# Mutating a minibinder against PTS lactose/cellobiose transporter subunit IIA

The starting design is a 92-residue minibinder that lays two helices and a loop against a helical face of its target, PTS lactose/cellobiose transporter subunit IIA from Clostridia.

Target sequence: MDLEQVAFQIIANSGEARSKISEAMDACEEGQLEKAEKLIEEAEKNLLAAHDTHMKVCQKEACGENIQPTLLLIHGMDLMLVTESERDMAKRMLRIARKYFAGREVF

Starting binder: SGESLEMIKELLRVVKRFIRYVEENKIRDFGLIAMLEYVLLESEIGKALGKLDISELISKLKMYREVTKSEIAKRILSEVIREYEKIRDKYS

Folding the sequences together gives this model.
């Protein structure tokens, strides 16, 4: 298993997810709730891809392969974890924003 | 060696400049930011140890440039790689 390629895939997918979550939170602030929801859905697909890549490492270790984590892989896993937390917060922000804007005229 | 340390200091100056550029221009490409932070970390460790494999670092940046779908990341990483290749050649 090429741990560097794994780490690059995790970083790219987690980073893209985090960027979309950041955009979704901006959309929530501006009342663009459909945009926010769509961005969160897209970010979840990116995050799923990062998780699937990480799962391959876990499966290799569970089958007895000695996996030596690198700083690069650890950095990618940190980004993935931070992104998961931000995704959860963005979903909460969207729920709050929906309640806020439900009592207002949008025209 | 002193020459190795000077090379590593130049690499640090470059990556810190790009991190600052990304922050000042509010570029929210978090894969790019993570890669720049990784380069900073590796370079600070290299400075403390007095050694760093710049060619390996360049190779990692090129690999990520191929993996990312972000056009802004590709452009910024190309600039970092270009500057790092100049530094590598200066100290080779």
């Amino acid at each position: 298993m090429d741990l560097e390629q794994v780490a690059f895939q995790i970083i790219a997918n987690s980073g893209e997810a985090r960027s979309k979550i950041s955009e979704a939170m901006d959309a929530c602030e501006e009342g663009q709730l459909e945009k926010a929801e769509k961005l969160i859905e897209e970010a979840e697909k990116n995050l799923l891809a990062a998780h699937d890549t990480h799962m391959k490492v876990c499966q290799k270790e569970a089958c007895g392969e000695n996996i030596q984590p690198t700083l690069l892989l650890i950095h990618g896993m940190d980004l993935m974890l931070v992104t998961e937390s931000e995704r959860d917060m963005a979903k909460r922000m969207l729920r709050i924003a929906r309640k806020y804007f439900a009592g207002r005229e949008v025209f | 060696s002193g020459e190795s340390l000077e090379m590593i200091k130049e690499l640090l100056r470059v990556v810190k400049r790009f991190i600052r550029y990304v922050e000042e221009n509010k570029i929210r490409d978090f894969g790019l930011i993570a890669m720049l932070e990784y380069v900073l970390l590796e370079s600070e460790i290299g400075k403390a140890l007095g050694k760093l494999d710049i060619s390996e670092l360049i190779s990692k940046l090129k690999m990520y440039r191929e993996v990312t779908k972000s056009e802004i990341a590709k452009r910024i990483l190309s600039e970092v790689i270009r500057e790092y290749e100049k530094i590598r050649d200066k100290y080779s």

The binder's loop reaches target S19, S22 and D26. Its helix 2 runs from target G15 and R18 across to L71 and L72, while helix 3 gathers several side chains around target F8. All structures and binding effects here come from computation, not measurement.

Each round mutates the parent sequence, the best design so far, and mutations carry forward only if the variant ranks better.

## Round 1: F30L

Problem: Binder F30, in helix 2, rests on target G15, R18 and S19, with a backbone hydrogen bond to S19. Can leucine take its place?

Solution: The variant ranks far worse. It has no reliable pose to inspect, but a branched side chain may cover this patch less well than a flat ring.

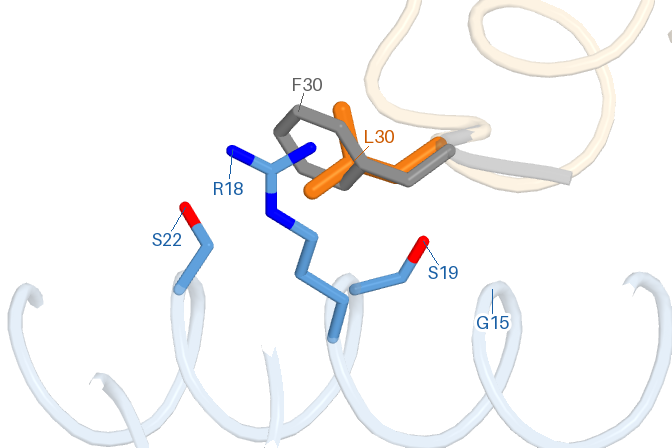
F30L beside target G15, R18 and S19, with the old side chain gray, the new one orange and target residues blue. Here and below, any dashes link polar atoms that lie close in one sampled model; a bond that most other predictions lack is treated as absent in the text.

## Round 2: E42L

Problem: Binder E42, in helix 2, only grazes target L71. What does a hydrophobic leucine do here?

Solution: It ranks worse. L42 also just brushes L71, so the mutation probably gives up a water-friendly charge without burying much in return.

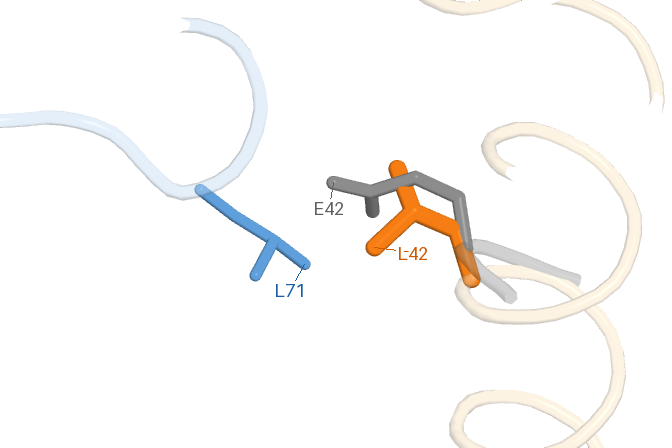
E42L near target L71.

## Round 3: F30Q+A34L+E37D

Problem: In binder helix 2, F30 covers target G15, R18 and S19, A34 has a backbone hydrogen bond to target H75, and E37 skims that histidine. What if all three change?

Solution: The combination ranks far worse. Q30 hydrogen-bonds to target R18 and L34 meets I11, H75 and L79, but D37 has no lasting partner. Binder M35 and Y38 lose target I11 and L71, respectively, suggesting that the new contacts disturb existing packing.

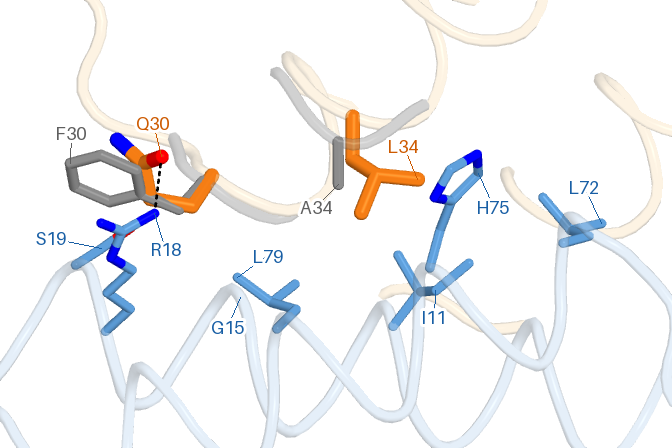
F30Q+A34L with target I11, R18, H75 and L79.

## Round 4: Y64I

Problem: Binder Y64, in helix 3, spans target F8, I11 and A12. How does isoleucine compare?

Solution: Far worse. I64 reaches only F8, apparently too short to cover the rest of this hydrophobic patch.

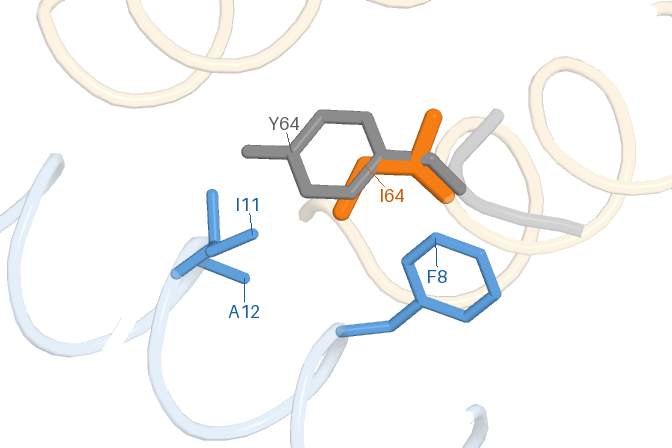
Y64I against target F8, I11 and A12.

## Round 5: F30E+M35Y+K60Y

Problem: Binder F30 lies against target R18, and M35 against F8 and I11. Binder K60 touches target F8 and forms a salt bridge with E4. How do a glutamate and two tyrosines fare?

Solution: Together they rank far worse. E30 gains a salt bridge to target R18, but Y35 loses I11 and Y60 trades the E4 bridge for a hydrogen bond. The new charge pair seemingly cannot offset the other changes.

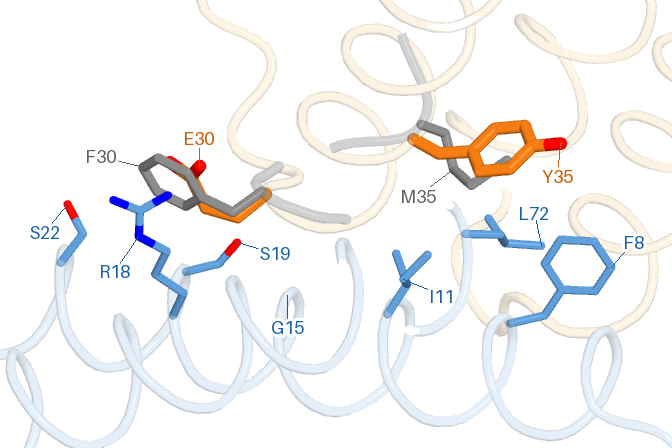
F30E+M35Y with target F8, I11 and R18.

## Round 6: R28K+E37Y+Y64F

Problem: Binder loop residue R28 bonds with target S19, S22 and D26, while E37 grazes H75 and Y64 covers the F8 patch. What follows from replacing all three?

Solution: The design ranks far worse. F64 keeps the tyrosine's contacts, Y37 finds no steady partner, and binder Y38 loses target L71. K28 retains only the backbone bond to S19, so losing arginine's forked, hydrogen-bonding tip may contribute.

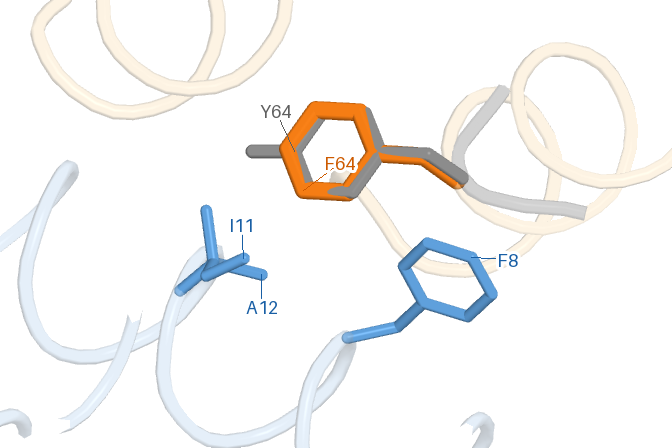
Y64F against target F8, I11 and A12.

## Round 7: F30S

Problem: The ring of binder F30 lies over target G15, R18 and S19. Does a small, polar serine suit this spot?

Solution: Serine ranks far worse. The backbone bond to S19 survives, but packing on that residue goes. Glycine has no side chain, so target G15 probably leaves a hollow that a ring fills better.

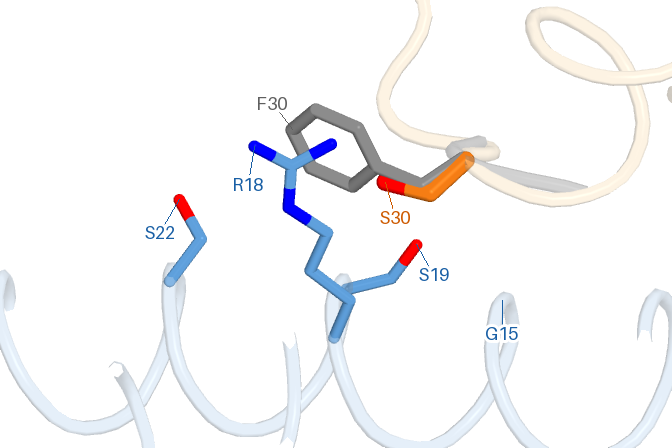
F30S beside target G15, R18 and S19.

## Round 8: E37R

Problem: Binder E37 makes only glancing contact with target H75. What happens when its charge is reversed?

Solution: The result ranks far worse, and no dependable pose emerges. The glutamate's faint contact does not explain so large an effect.

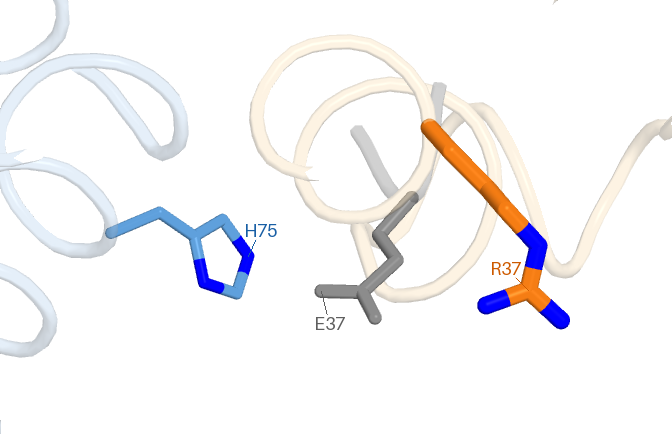
E37R near target H75.

## Round 9: Y38L

Problem: Binder Y38, in helix 2, leans on target L71 and L72. Is leucine a match for these leucines?

Solution: It ranks worse. L38 keeps both contacts and adds target H75, but binder K60 loses its salt bridge to E4. That distant loss, or the missing ring, may outweigh the gain.

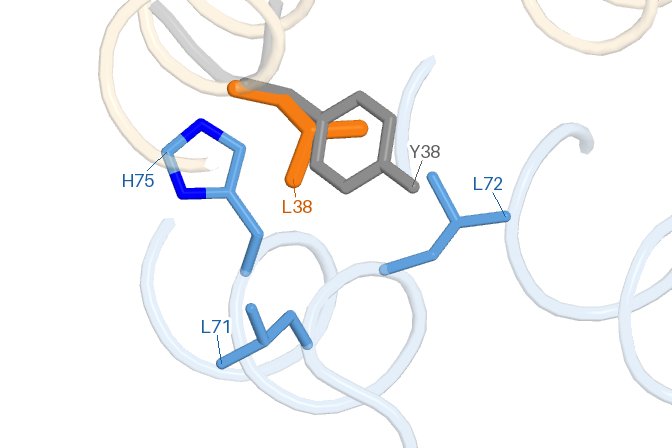
Y38L with target L71, L72 and H75.

## Round 10: A34G

Problem: Binder A34 makes a backbone hydrogen bond with target H75. What does removing its methyl group do?

Solution: The variant ranks far worse. The bond persists, although binder V67 slips off target Q9. Glycine's flexibility may destabilize helix 2.

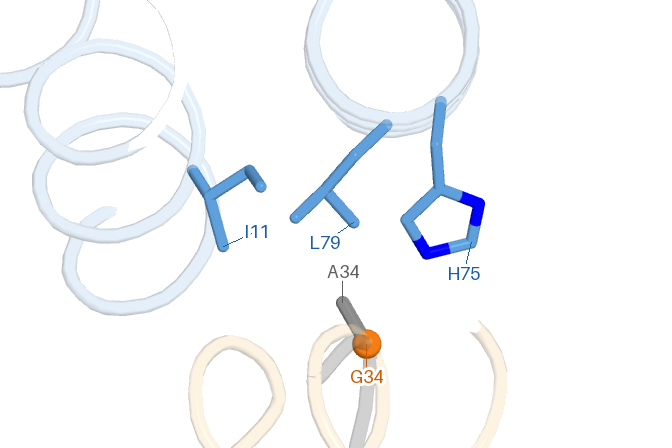
A34G facing target I11, H75 and L79.

## Round 11: K60N+Y64F+E66K

Problem: In binder helix 3, K60 meets target E4 and F8, Y64 covers F8, I11 and A12, and E66 has no regular partner. How does this triple mutation rank?

Solution: Worse than the parent sequence. F64 packs as before and K66 stays free, but N60 loses target E4 and binder Y38 loses L71. The broken salt bridge is a plausible contributor.

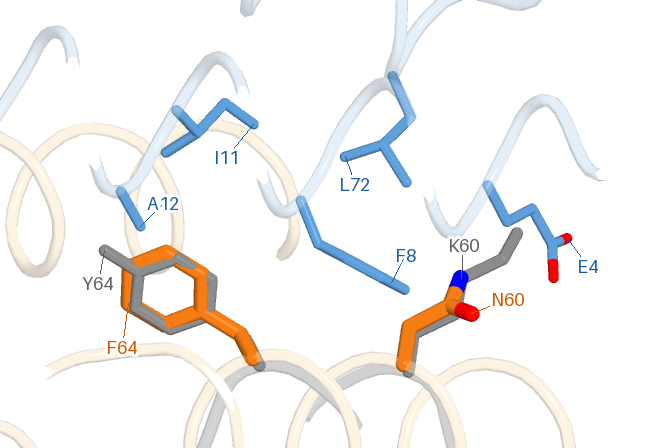
K60N+Y64F with target E4, F8, I11 and A12.

## Round 12: K60N

Problem: Binder K60 pairs with target E4 and touches F8. What does asparagine do on its own?

Solution: This too ranks worse. N60 keeps F8 but loses E4, and binder Y38 again leaves target L71. A short, neutral side chain likely lacks both the reach and the charge for E4.

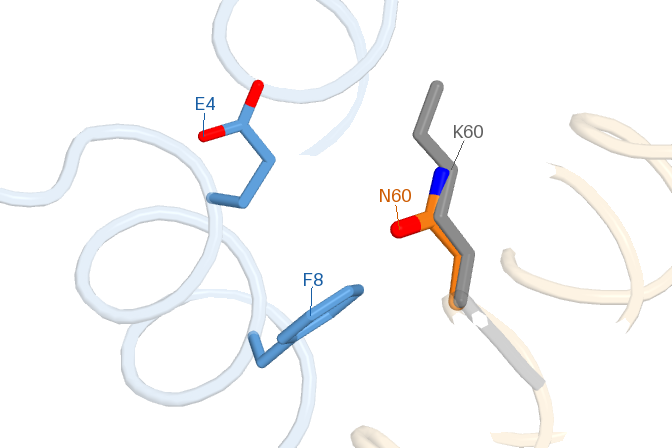
K60N beside target E4 and F8.

## Round 13: R28K+K60Y+Y64E

Problem: Binder R28 and K60 form salt bridges with target D26 and E4, and Y64 sits on the F8 patch. What if they are mutated together?

Solution: The design ranks far worse, and its pose shifts. Y60 and E64 disengage, K28 makes a backbone bond to target E16, and binder R13, V14 and R17 meet target E4, F8 and D2. Placing a charge on a hydrophobic patch may help drive the move.

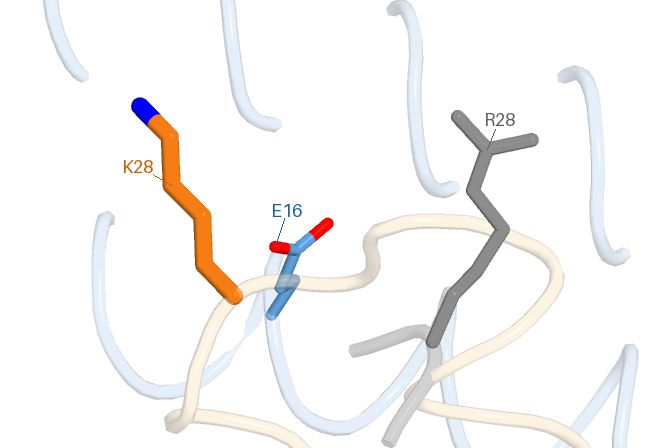
R28K near target E16, with the old binder laid onto the new pose.

## Round 14: A34S

Problem: Binder A34 has its backbone bond to target H75. What does adding a hydroxyl bring?

Solution: Serine ranks worse, despite an additional hydrogen bond to H75. Stripping water from the hydroxyl may cost more than that bond returns.

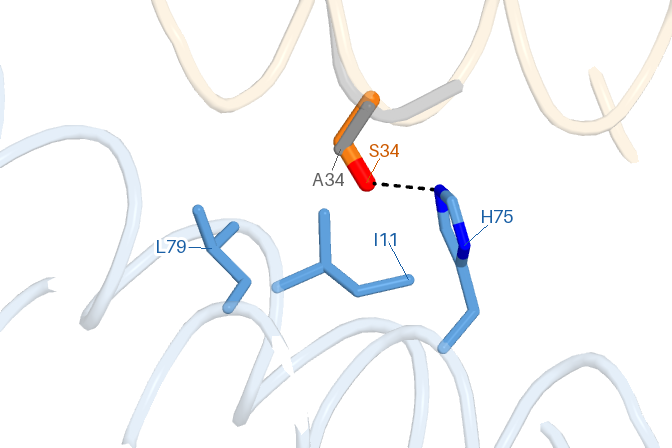
A34S facing target I11, H75 and L79.

## Round 15: M35L+E37Y+K60I

Problem: Binder M35 touches target F8 and I11, E37 skims H75, and K60 pairs with E4. How does a more hydrophobic set perform?

Solution: It ranks far worse, with no trustworthy pose. Removing both charges may matter, but the effects cannot be separated.

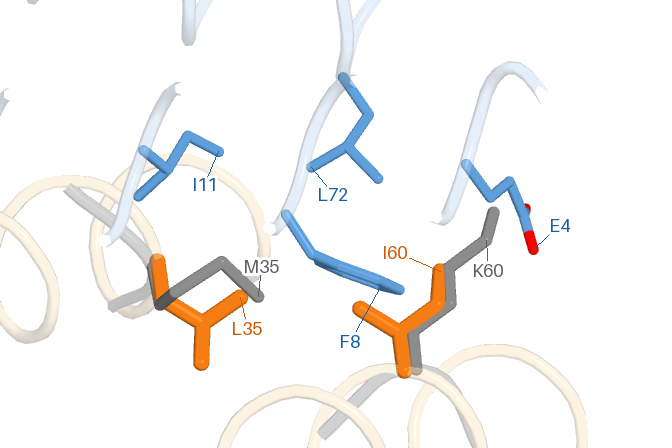
M35L+K60I near target E4, F8 and I11, with the variant laid onto the parent's pose.

## Round 16: D29Y

Problem: Binder loop residue D29 just brushes target S19. What does a larger tyrosine change?

Solution: The variant ranks worse. Y29 still hardly reaches S19, and although binder K60 picks up target L72, F30 loses its backbone bond to S19. The mutation may alter how the loop leads into helix 2.

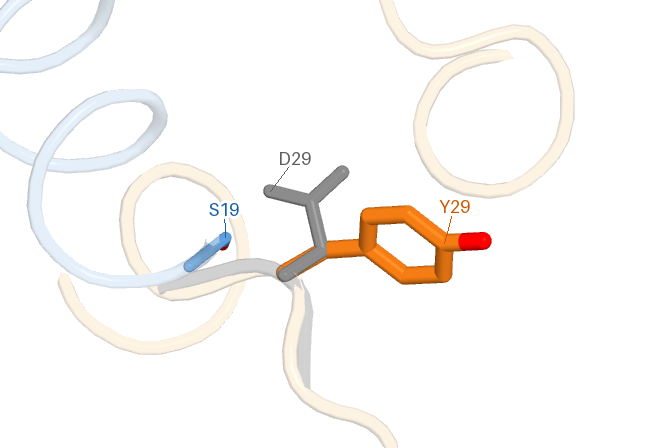
D29Y near target S19.

## Round 17: R28N+D29Q+Y64M

Problem: Binder R28 holds target S19, S22 and D26, D29 grazes S19, and Y64 covers the F8 patch. Can two amides and a methionine serve?

Solution: They rank far worse, and the binder cannot be placed with confidence. Removing both the arginine and the ring plausibly disrupts two separate parts of the interface.

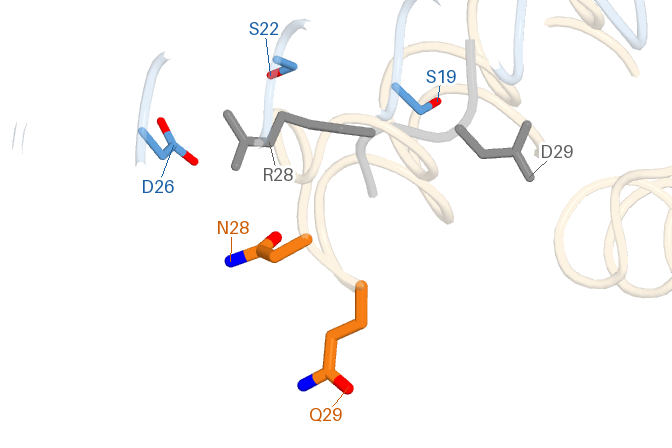
R28N+D29Q near target S19, S22 and D26, with the variant overlaid on the parent's pose.

## Round 18: M63H

Problem: Binder M63, in helix 3, touches only target F8. How does histidine fare there?

Solution: It ranks better, and M63H joins the parent sequence. H63 keeps F8 while packing against and hydrogen-bonding to target E4 and Q5. A polar ring seems well suited to this border between hydrophobic and polar surface.

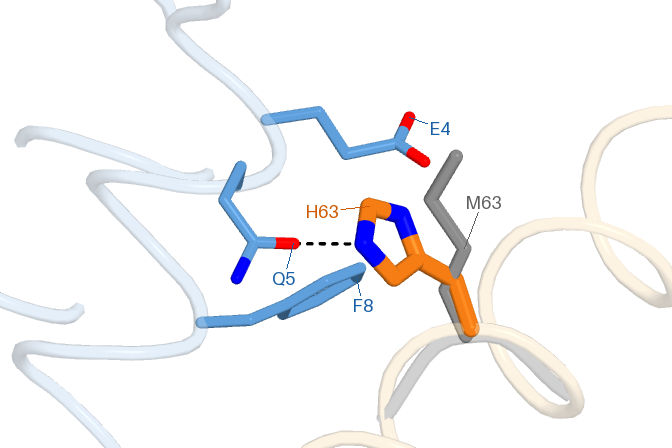
M63H with target E4, Q5 and F8.

## Round 19: F30Y+M35V+Y38F

Problem: With H63 in place, binder F30 covers target G15, R18 and S19, M35 meets F8 and I11, and Y38 touches L72. What do these three swaps do?

Solution: The trio ranks better and is kept. Y30 covers the same patch without the backbone bond to S19, V35 touches only F8, and F38 reaches both L71 and L72. Binder R28 also gains packing against target S22. Keeping both rings while adjusting the fit may help, though no single mutation can be credited.

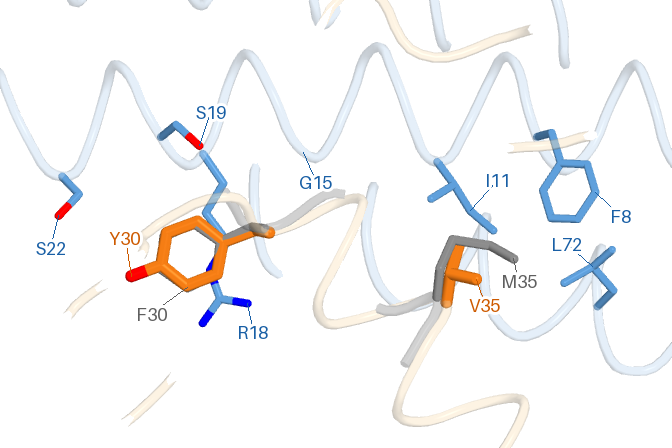
F30Y+M35V with target F8, I11, G15, R18 and S19.

## The final design: F30Y+M35V+Y38F+M63H

The best design ranks far better than the start, and its predicted interface is confident.

Final binder: SGESLEMIKELLRVVKRFIRYVEENKIRDYGLIAVLEFVLLESEIGKALGKLDISELISKLKHYREVTKSEIAKRILSEVIREYEKIRDKYS

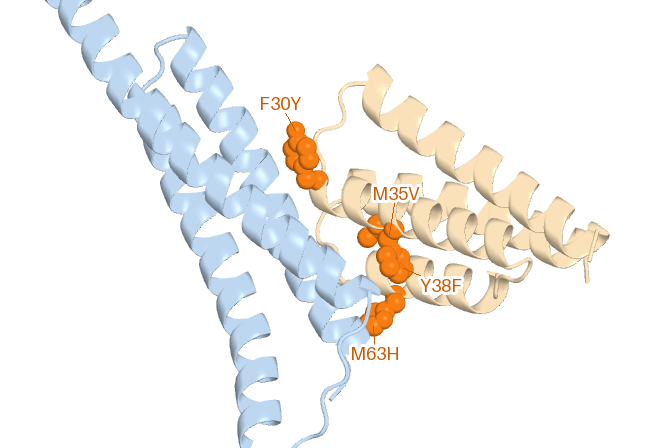
The final complex, with the target pale blue, the binder pale orange and the mutated side chains as orange spheres.

## What this target wants from a binder

The predictions favor surrounding target F8 with binder V35, K60, H63, Y64 and V67. Within that cluster, they favor a large aromatic at 64 to reach target I11 and A12, a long positive side chain at 60 for E4, and a hydrogen-bonding ring at 63 for E4 and Q5.

Elsewhere, the best-ranked designs have aromatics at binder position 30, over target G15, and at 38, beside L71 and L72. They keep alanine at 34, facing H75, and arginine at 28, reaching S22 and D26, although positions 28 and 35 are never tested alone.

The predictions disfavor replacing those rings with non-aromatic side chains, putting glycine or serine at 34, and treating binder D29, E37 and E42 as free to change because they hardly touch the target. An added hydrogen bond or salt bridge is no guarantee of better predicted binding, especially when existing packing is lost to make it.